Designing a nanobody against Parachlamydia thiamine diphosphokinase

The target is thiamine diphosphokinase from Parachlamydia: MSNAALIANGEIVDLAWTSMQLRRFSFLAAVDGGLNHCLNMQLVPDLLIGDLDSVLPEALQTYASVPICKFPVLKDDTDLALAVQILLQKGFESITVFGGTGNRLDHTLSNIYLMSRYPLHVKMQSKFESAFFLKENERLQTFSGQTISLIPFNGSVQQVSTKGLLWDLHQQTLDFSFLSQSNSCIGSSVEITFVQGSLLCCLQNPG

The starting nanobody, numbered sequentially along its chain: EVQLVESGGGLVQAGGSLRLSCVASGITSGLYAMAWYRQPPGNERDWVATILNGLTNYADSVKGRFTVSRDNAKNTLYLQMNSLEPEDTATYYCWDVLKMIWGQGTLVTVSS

Co-folded model of the target and the binder:
């Protein structure tokens, strides 16, 4: 259906690549300092969301005509979380976050927890990595040699089985003592099933 | 099909009060994310207030004097403006964040 992109204030390692990806989305919202990235990429977002404390004066001037949804200073959620809620309420089913990682570890972790609250809707994307929570029966497009990690989140993940990994899993419980980090895909697809739990997938992109 | 119509503007003396209304018609999402903006004569539109799922925020220039509220049963957003000053003179617009639509505006003139 329709998809939206969010630009957050984290790291953008390749402006040209990221700009090309963002132009493919039907709706683009900048969150706080993510507007500074829009300035650097010469992109015009459809909506600016947040309290704007980290936005450079030049970006505010350049984008003065962009509608702004300003948030309360004291709130229970992060600005990115509120932005996700707005886009879901607008009717978007798929939300891709660019600039959601890097810079500060605590923000990256907070953003991963945000994804876990919206597992079928929110993913993170950068030039070299995609991160998202899996459906209990999922088929991923991959390539031979692609690095993939399967990480249990908020407890254990039961009966994980895979087809298409160098080290396939066979009804394996994944938890803090048994992870599937830095596994390798052996073809163009990977099938992943599990019965219960929250399973984070990190795919390394070719660039 | 969704329309926003502002009303309640007019001429008021400094220190006075007005209450603006913004009535949403058509299919709405319950006024989940709404904002008030104003455009002073000869200037750009300025943000005044936001209401997002019950949370409110105000521009520093109106904080303590203006109150945004909503009545979902009437599909109406309100802006209560107290202690009005001449610099509050502007055309006031409501904006639905989810539908990305503006009302036509209502003029407020505050005389000294």
């Amino acid at each position: 259906m329709s998809n939206a992109a969010l630009i957050a204030n984290g790291e953008i390692v390749d402006l040209a690549w990221t700009s090309m990806q963002l132009r493919r989305f039907s709706f683009l919202a900048a969150v706080d300092g993510g507007l500074n990235h829009c300035l650097n990429m010469q992109l015009v977002p459809d909506l600016l969301i947040g309290d704007l404390d980290s936005v450079l004066p030049e970006a505010l001037q350049t984008y003065a005509s962009v509608p702004i949804c300003k948030f309360p200073v004291l709130k229970d959620d992060t600005d990115l979380a509120l932005a996700v809620q707005i886009l879901l309420q607008k009717g978007f089913e798929s939300i891709t976050v660019f600039g959601g990682t890097g810079n500060r570890l605590d923000h990256t972790l907070s953003n991963i927890y945000l994804m876990s609250r919206y597992p079928l809707h929110v993913k993170m994307q950068s030039k070299f990595e995609s991160a998202f929570f899996l459906k209990e029966n999922e088929r991923l497009q991959t390539f031979s040699g692609q690095t993939i990690s399967l990480i249990p989140f908020n407890g254990s993940v039961q009966q994980v089985s895979t087809k298409g990994l160098l080290w396939d899993l066979h009804q394996q419980t994944l938890d803090f003592s048994f992870l599937s980090q830095s596994n390798s895909c052996i073809g163009s697809s990977v099938e992943i099933t599990f019965v219960q739990g929250s399973l984070l997938c990190c795919l390394q992109n070719p660039g | 099909e969704v329309q926003l119509v502002e009303s309640g503007g007019g001429l008021v003396q400094a220190g006075g009060s007005l209450r603006l209304s913004c009535v949403a018609s058509g299919i709405t999402s319950g006024l989940y994310a709404m904002a008030w903006y104003r455009q002073p004569p000869g200037n750009e539109r300025d943000w005044v207030a936001t209401i997002l799922n019950g949370l409110t925020n105000y521009a520093d220039s109106v904080k303590g004097r203006f109150t945004v509220s909503r009545d979902n049963a009437k599909n109406t957003l309100y802006l209560q403006m107290n202690s009005l000053e001449p610099e509050d003179t502007a055309t006031y617009y409501c904006w639905d964040v989810l539908k990305m639509i503006w009302g036509q505006g209502t003029l407020v003139t505050v005389s000294s």

All structures and outcomes here are computed predictions, and none has been tested experimentally.

Problem 1. In the binder, Y32 (CDR1) touches target Q89, L52 (CDR2) touches target F71 and I86, and L98 (CDR3) meets target I86, Q89 and K90. What is the predicted effect of Y32→R, L52→G and L98→A on binding?

Solution. Strongly negative. The model cannot place this variant reliably. Stripping hydrophobic bulk from all three loops is a likely cause, though no single substitution can be blamed.

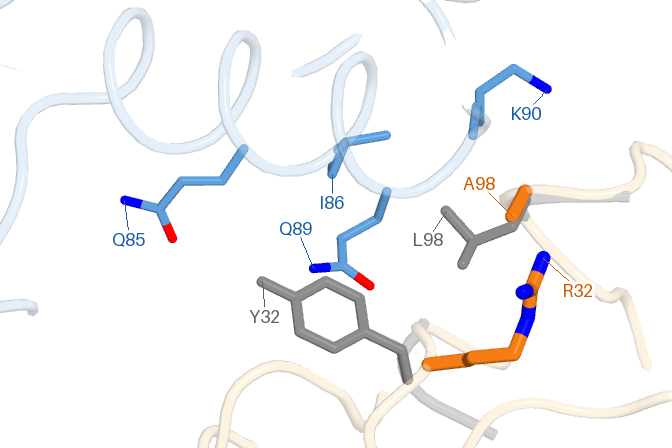
L98→A and Y32→R, overlaid on the earlier pose, with old side chains gray, new ones orange, and target Q85, I86, Q89 and K90 blue. Throughout, dashed lines are the polar contacts of just the one model drawn; the text goes by what most predictions agree on, which may be fewer bonds.

Problem 2. The same starting residues, with the same contacts, now undergo Y32→T, L52→Q and L98→M. Is this enhancing, neutral or detrimental for predicted affinity?

Solution. Highly detrimental, and the pose is again uncertain. Methionine keeps position 98 hydrophobic, but polar threonine and glutamine may be poor replacements for a ring and a leucine.

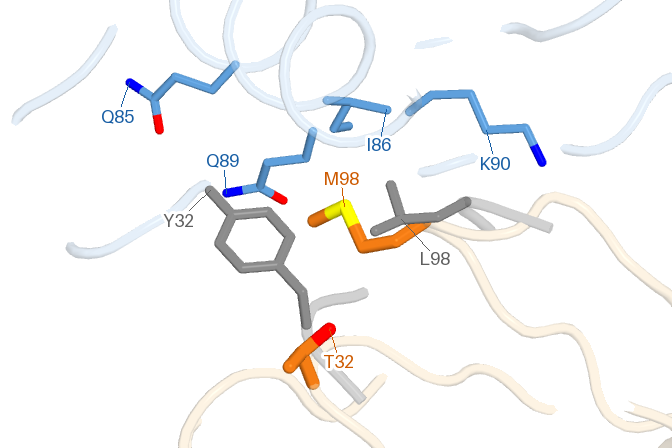
L98→M and Y32→T beside target Q85, I86, Q89 and K90.

Problem 3. Binder V97, in CDR3, rests against target C69. What does V97→A mean for target engagement?

Solution. Weaker engagement is predicted. Alanine only grazes target C69 and K90, while binder W95 picks up contact with C69. Losing two methyl groups probably leaves this spot underfilled.

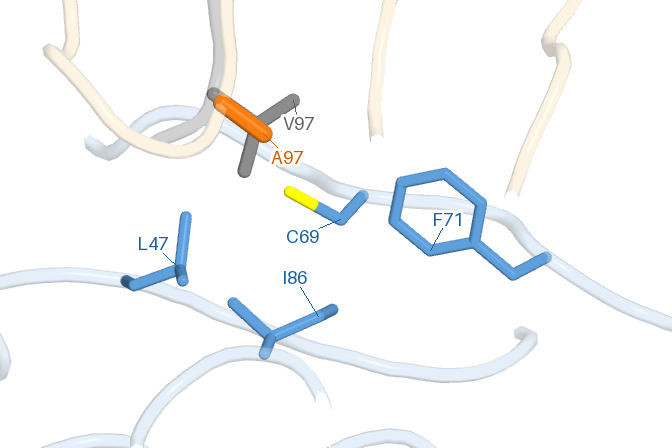
V97→A among target L47, C69, F71 and I86.

Problem 4. Still in the starting design, Y32 meets target Q89, L52 meets target F71 and I86, and L98 meets target I86, Q89 and K90. Could Y32→F, L52→I and L98→I give a tighter hold?

Solution. Yes, a tighter hold is predicted, and this becomes the best design so far. F32 touches target Q85 as well as Q89, I52 lies against target C69 and F71, and I98 keeps leucine's contacts, including a backbone hydrogen bond to target K90. Binder V97 and M100 gain target I86 and P67, respectively. Reshaping side chains while keeping their hydrophobic bulk seems to improve the fit. The credit belongs to the three together, and all carry forward.

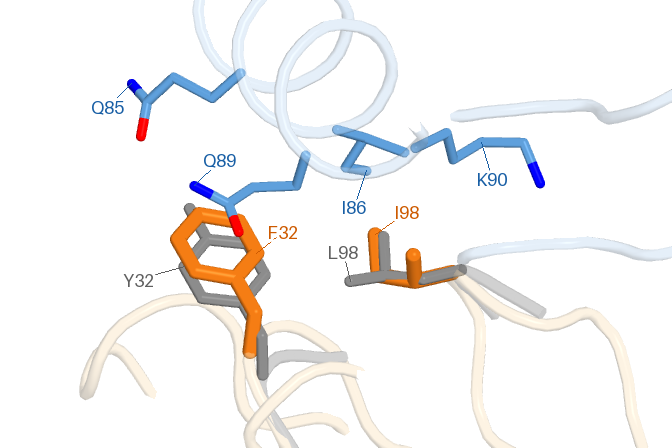
L98→I and Y32→F facing target Q85, I86, Q89 and K90.

Problem 5. In the binder's CDR2, I52 contacts target C69 and F71, N53 brushes target Q85, and L55 leans on target F71. Do I52→V, N53→M and L55→S strengthen binding?

Solution. No, predicted binding gets much weaker. M53 settles against target Q85, but V52 only skims target C69 and S55 has no lasting partner. Uncovering the ring of target F71 plausibly costs more than methionine adds.

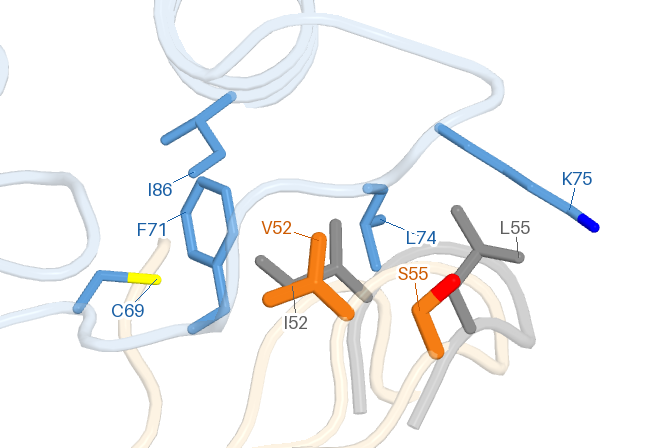
I52→V and L55→S near target C69, F71, L74, K75 and I86.

Problem 6. Binder V97 now touches target C69 and I86. In which direction does V97→I push binding?

Solution. Downward, in the prediction. I97 keeps target C69 but loses I86, while binder F32 loses target Q85 and binder M100 loses target F27. Since alanine also fares worse, the space seems to be sized for valine.

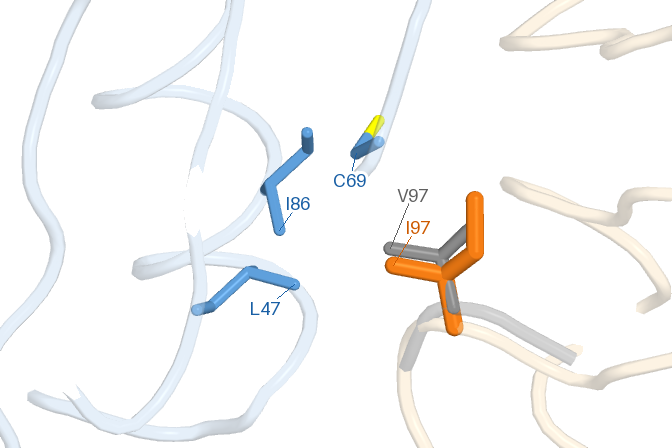
V97→I with target L47, C69 and I86.

Problem 7. Binder S29 (CDR1) grazes target Q89, V97 touches target C69 and I86, and M100 (CDR3) lies against target F27 and P67. What is the predicted effect of S29→H, V97→I and M100→T on binding?

Solution. Strongly negative. H29 stays marginal, and I97 again loses target I86. T100 and the backbone of I97 hydrogen-bond to target K90, but methionine's contacts are gone and binder W95 loses target L47. The new bonds apparently cannot repay the lost hydrophobic contact.

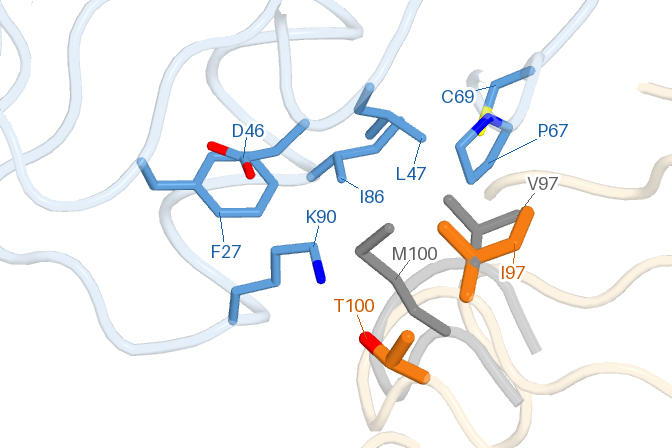
V97→I and M100→T amid target F27, L47, P67, C69, I86 and K90.

Problem 8. Binder N53 and T56, in CDR2, lightly touch target Q85 and F71, respectively, while V97 sits against target C69 and I86. Are N53→Y, T56→I and V97→Y together enhancing, neutral or detrimental?

Solution. Highly detrimental to predicted affinity, with no dependable pose to inspect. Tyrosine may overcrowd position 97, where even isoleucine is disfavored, but the other substitutions could contribute.

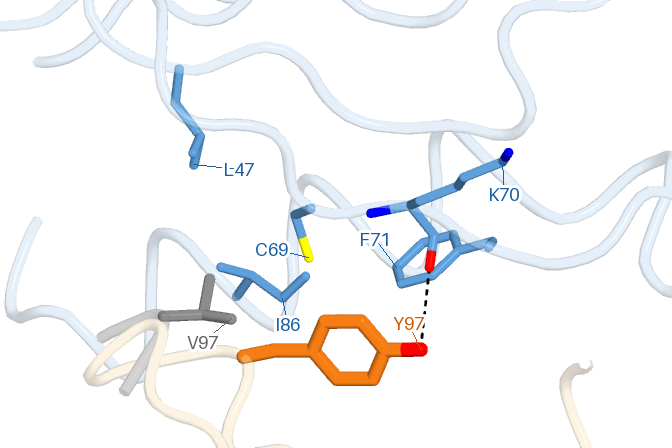
V97→Y near target L47, C69, K70, F71 and I86.

Problem 9. Binder T50 (CDR2) hydrogen-bonds to the backbone of target K70. It also touches target F71, as do binder L55 and, faintly, T56. What follows for engagement from T50→L, L55→I and T56→G?

Solution. Much weaker engagement is expected. L50 contacts target C69 and F71, but its side chain cannot hydrogen-bond. I55 and G56 find no stable contact, and binder N57 loses target F71. The missing bond and the sparser cover around that ring may both matter.

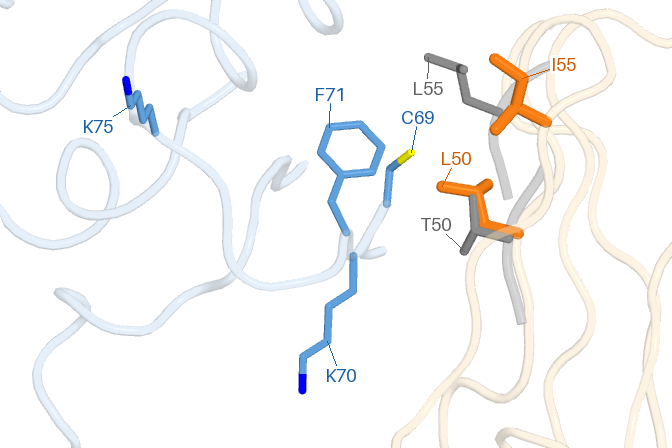
T50→L and L55→I beside target C69, K70, F71 and K75.

Problem 10. Binder I52 lies against target C69 and F71. Could I52→Y tighten the hold?

Solution. No, the modelled hold is looser. Tyrosine instead reaches target L82 and I86 and hydrogen-bonds to Q85. Meanwhile binder F32, L55 and W95 lose target Q85, F71 and I68, respectively. The large ring seems to reach the helix at the expense of the surrounding fit.

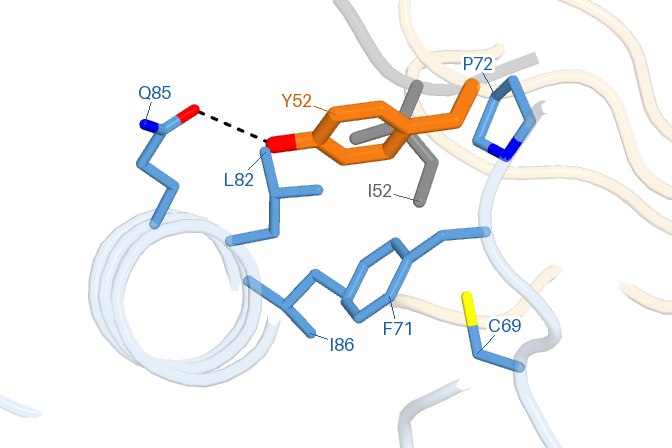
I52→Y among target C69, F71, P72, L82, Q85 and I86.

Problem 11. Binder F32 touches target Q85 and Q89, T50 bonds to the target K70 backbone and touches F71, and I52 meets target C69 and F71. Do F32→L, T50→Q and I52→L strengthen binding?

Solution. No, computed binding gets far weaker, and no trustworthy pose emerges. The starting design accommodates L52, so suspicion falls more on the lost ring at 32 and the longer side chain at 50, though this round cannot separate them.

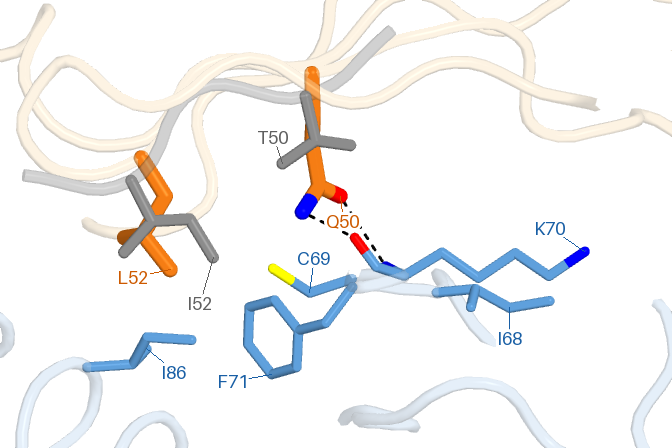
T50→Q and I52→L near target I68, C69, K70, F71 and I86.

Problem 12. Binder I98 contacts target I86, Q89 and K90, and its backbone hydrogen-bonds to K90. Which way does I98→P push predicted binding?

Solution. Downward. Proline keeps the hydrogen bond and the contacts with target Q89 and K90 but loses I86, which binder F32 now touches. Its compact ring probably covers less of the helix and may also constrain CDR3.

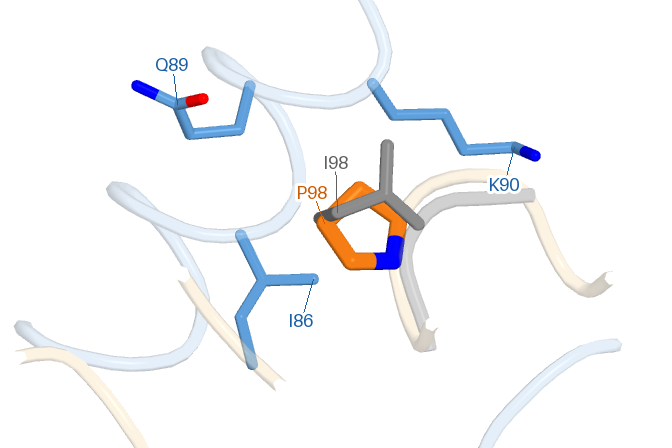
I98→P facing target I86, Q89 and K90.

Problem 13. Binder F32 rests on target Q85 and Q89. What is the predicted effect of F32→Y on binding?

Solution. Neutral, so F32 stays. Tyrosine keeps target Q89 and hydrogen-bonds to Q85, a bond that may merely replace one with water. This hints that the gain in round 4 owes more to the substitutions at 52 and 98.

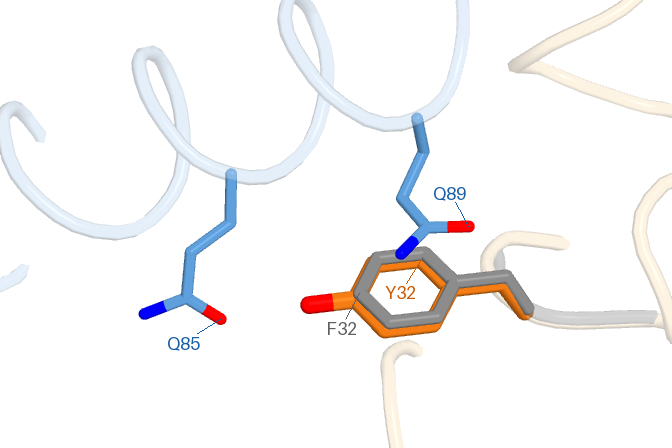
F32→Y beside target Q85 and Q89.

Problem 14. Binder N57, in CDR2, touches target F71 and P72. Is N57→F enhancing, neutral or detrimental for predicted affinity?

Solution. Greatly enhancing, and F57 joins the best design so far. The ring keeps both contacts and adds target L74 and L82. Binder W47 gains target F71 and P72, and binder I52 gains target L82, although binder L55 leaves target F71. Phenylalanine likely covers a hydrophobic patch for which asparagine is too small and polar.

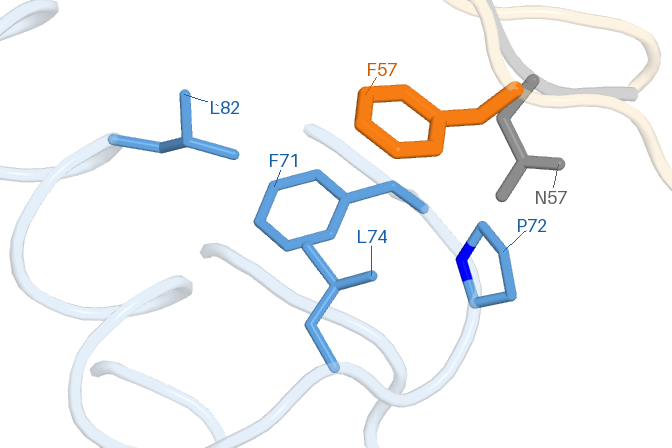
N57→F with target F71, P72, L74 and L82.

Problem 15. Binder F32 still touches target Q85 and Q89. What consequence does F32→L have for engagement?

Solution. Weaker engagement is predicted. Leucine keeps target Q89 but loses Q85. Binder I52 gains target I86 and binder N53 hydrogen-bonds to target Q89, without making up the difference. Since tyrosine is tolerated, a broad, flat ring seems to suit these glutamines.

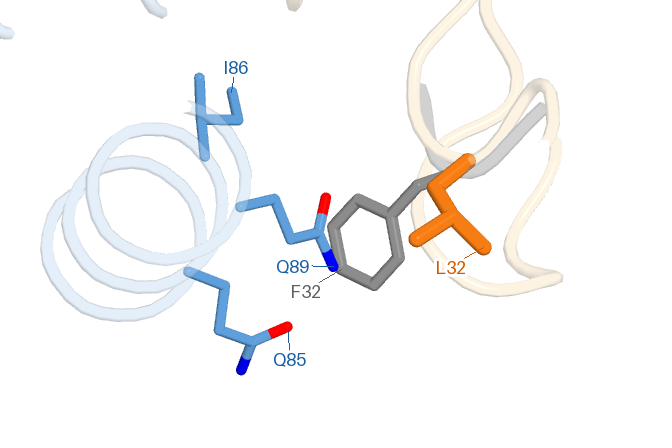
F32→L near target Q85, I86 and Q89.

Problem 16. Binder F57 spans target F71, P72, L74 and L82. Could F57→M give a tighter hold?

Solution. No, the predicted hold stays similar, and F57 is kept. Methionine retains every partner except target L82, which binder L55 picks up. Hydrophobic reach appears to matter more here than aromaticity.

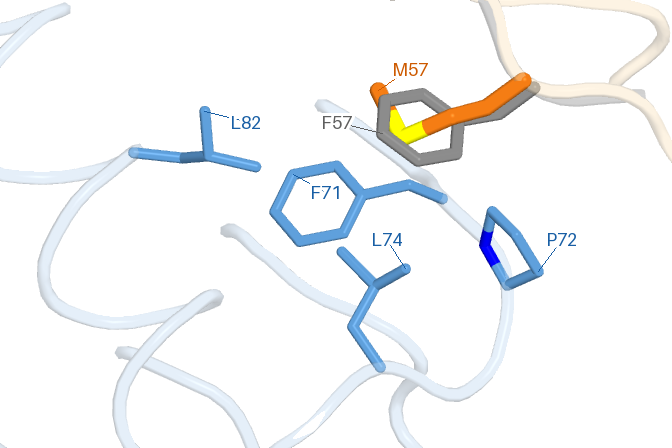
F57→M among target F71, P72, L74 and L82.

Problem 17. Binder A33, in CDR1, makes only glancing contact with target I86. Does A33→G strengthen binding?

Solution. No, modelled binding gets weaker. Glycine has no persistent target contact, but so small a loss hardly explains the result. Added loop flexibility is one possibility.

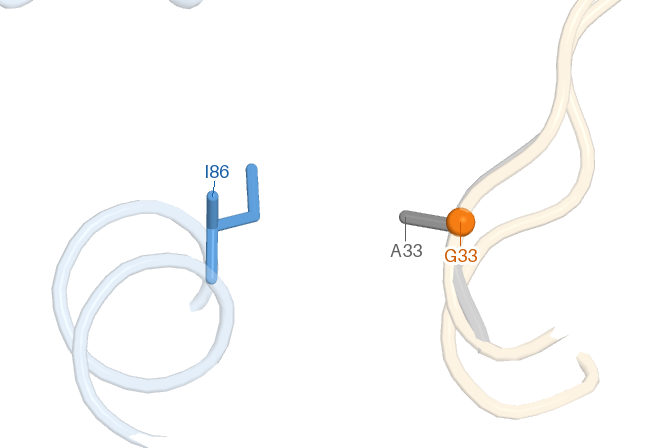
A33→G beside target I86.

The best design overall comes from round 14. It carries Y32→F, L52→I, N57→F and L98→I, has a confidently modelled interface, and is predicted to bind far better than the start: EVQLVESGGGLVQAGGSLRLSCVASGITSGLFAMAWYRQPPGNERDWVATIINGLTFYADSVKGRFTVSRDNAKNTLYLQMNSLEPEDTATYYCWDVIKMIWGQGTLVTVSS

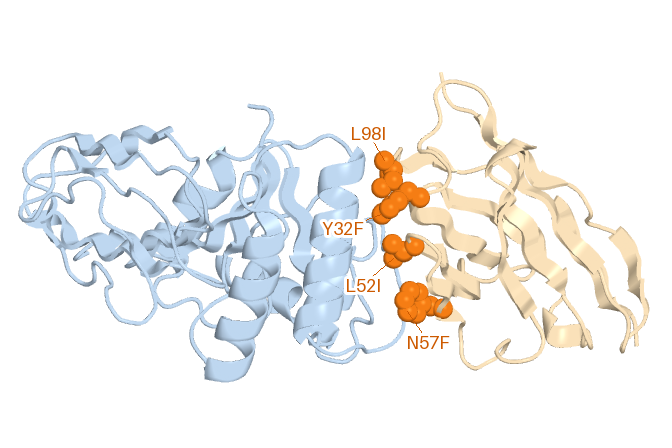
The whole final complex, with the target pale blue, the binder pale orange and the side chains that differ from the start as orange spheres.

For this target, the predictions favor closely fitted hydrophobic cover over its P67 to L74 loop and L82 to K90 helix. The clearest gain comes from a large hydrophobic residue at binder position 57, phenylalanine or methionine, against target F71, P72 and L74. They also favor an aromatic ring at binder 32, valine at 97, alanine over glycine at 33, and isoleucines at 52 and 98, although those two are only introduced together.

Around these, the favored binder keeps Y37 hydrogen-bonded to the backbone of target I68, and W47 and T50 to that of target K70. Its W95 covers target L47 and P67 through C69, and its M100 covers target F27 and P67. The predictions disfavor resizing binder position 97, tyrosine at 52, proline at 98, and combinations that replace T50 or swap hydrophobic contacts for small or polar side chains, even when new hydrogen bonds appear.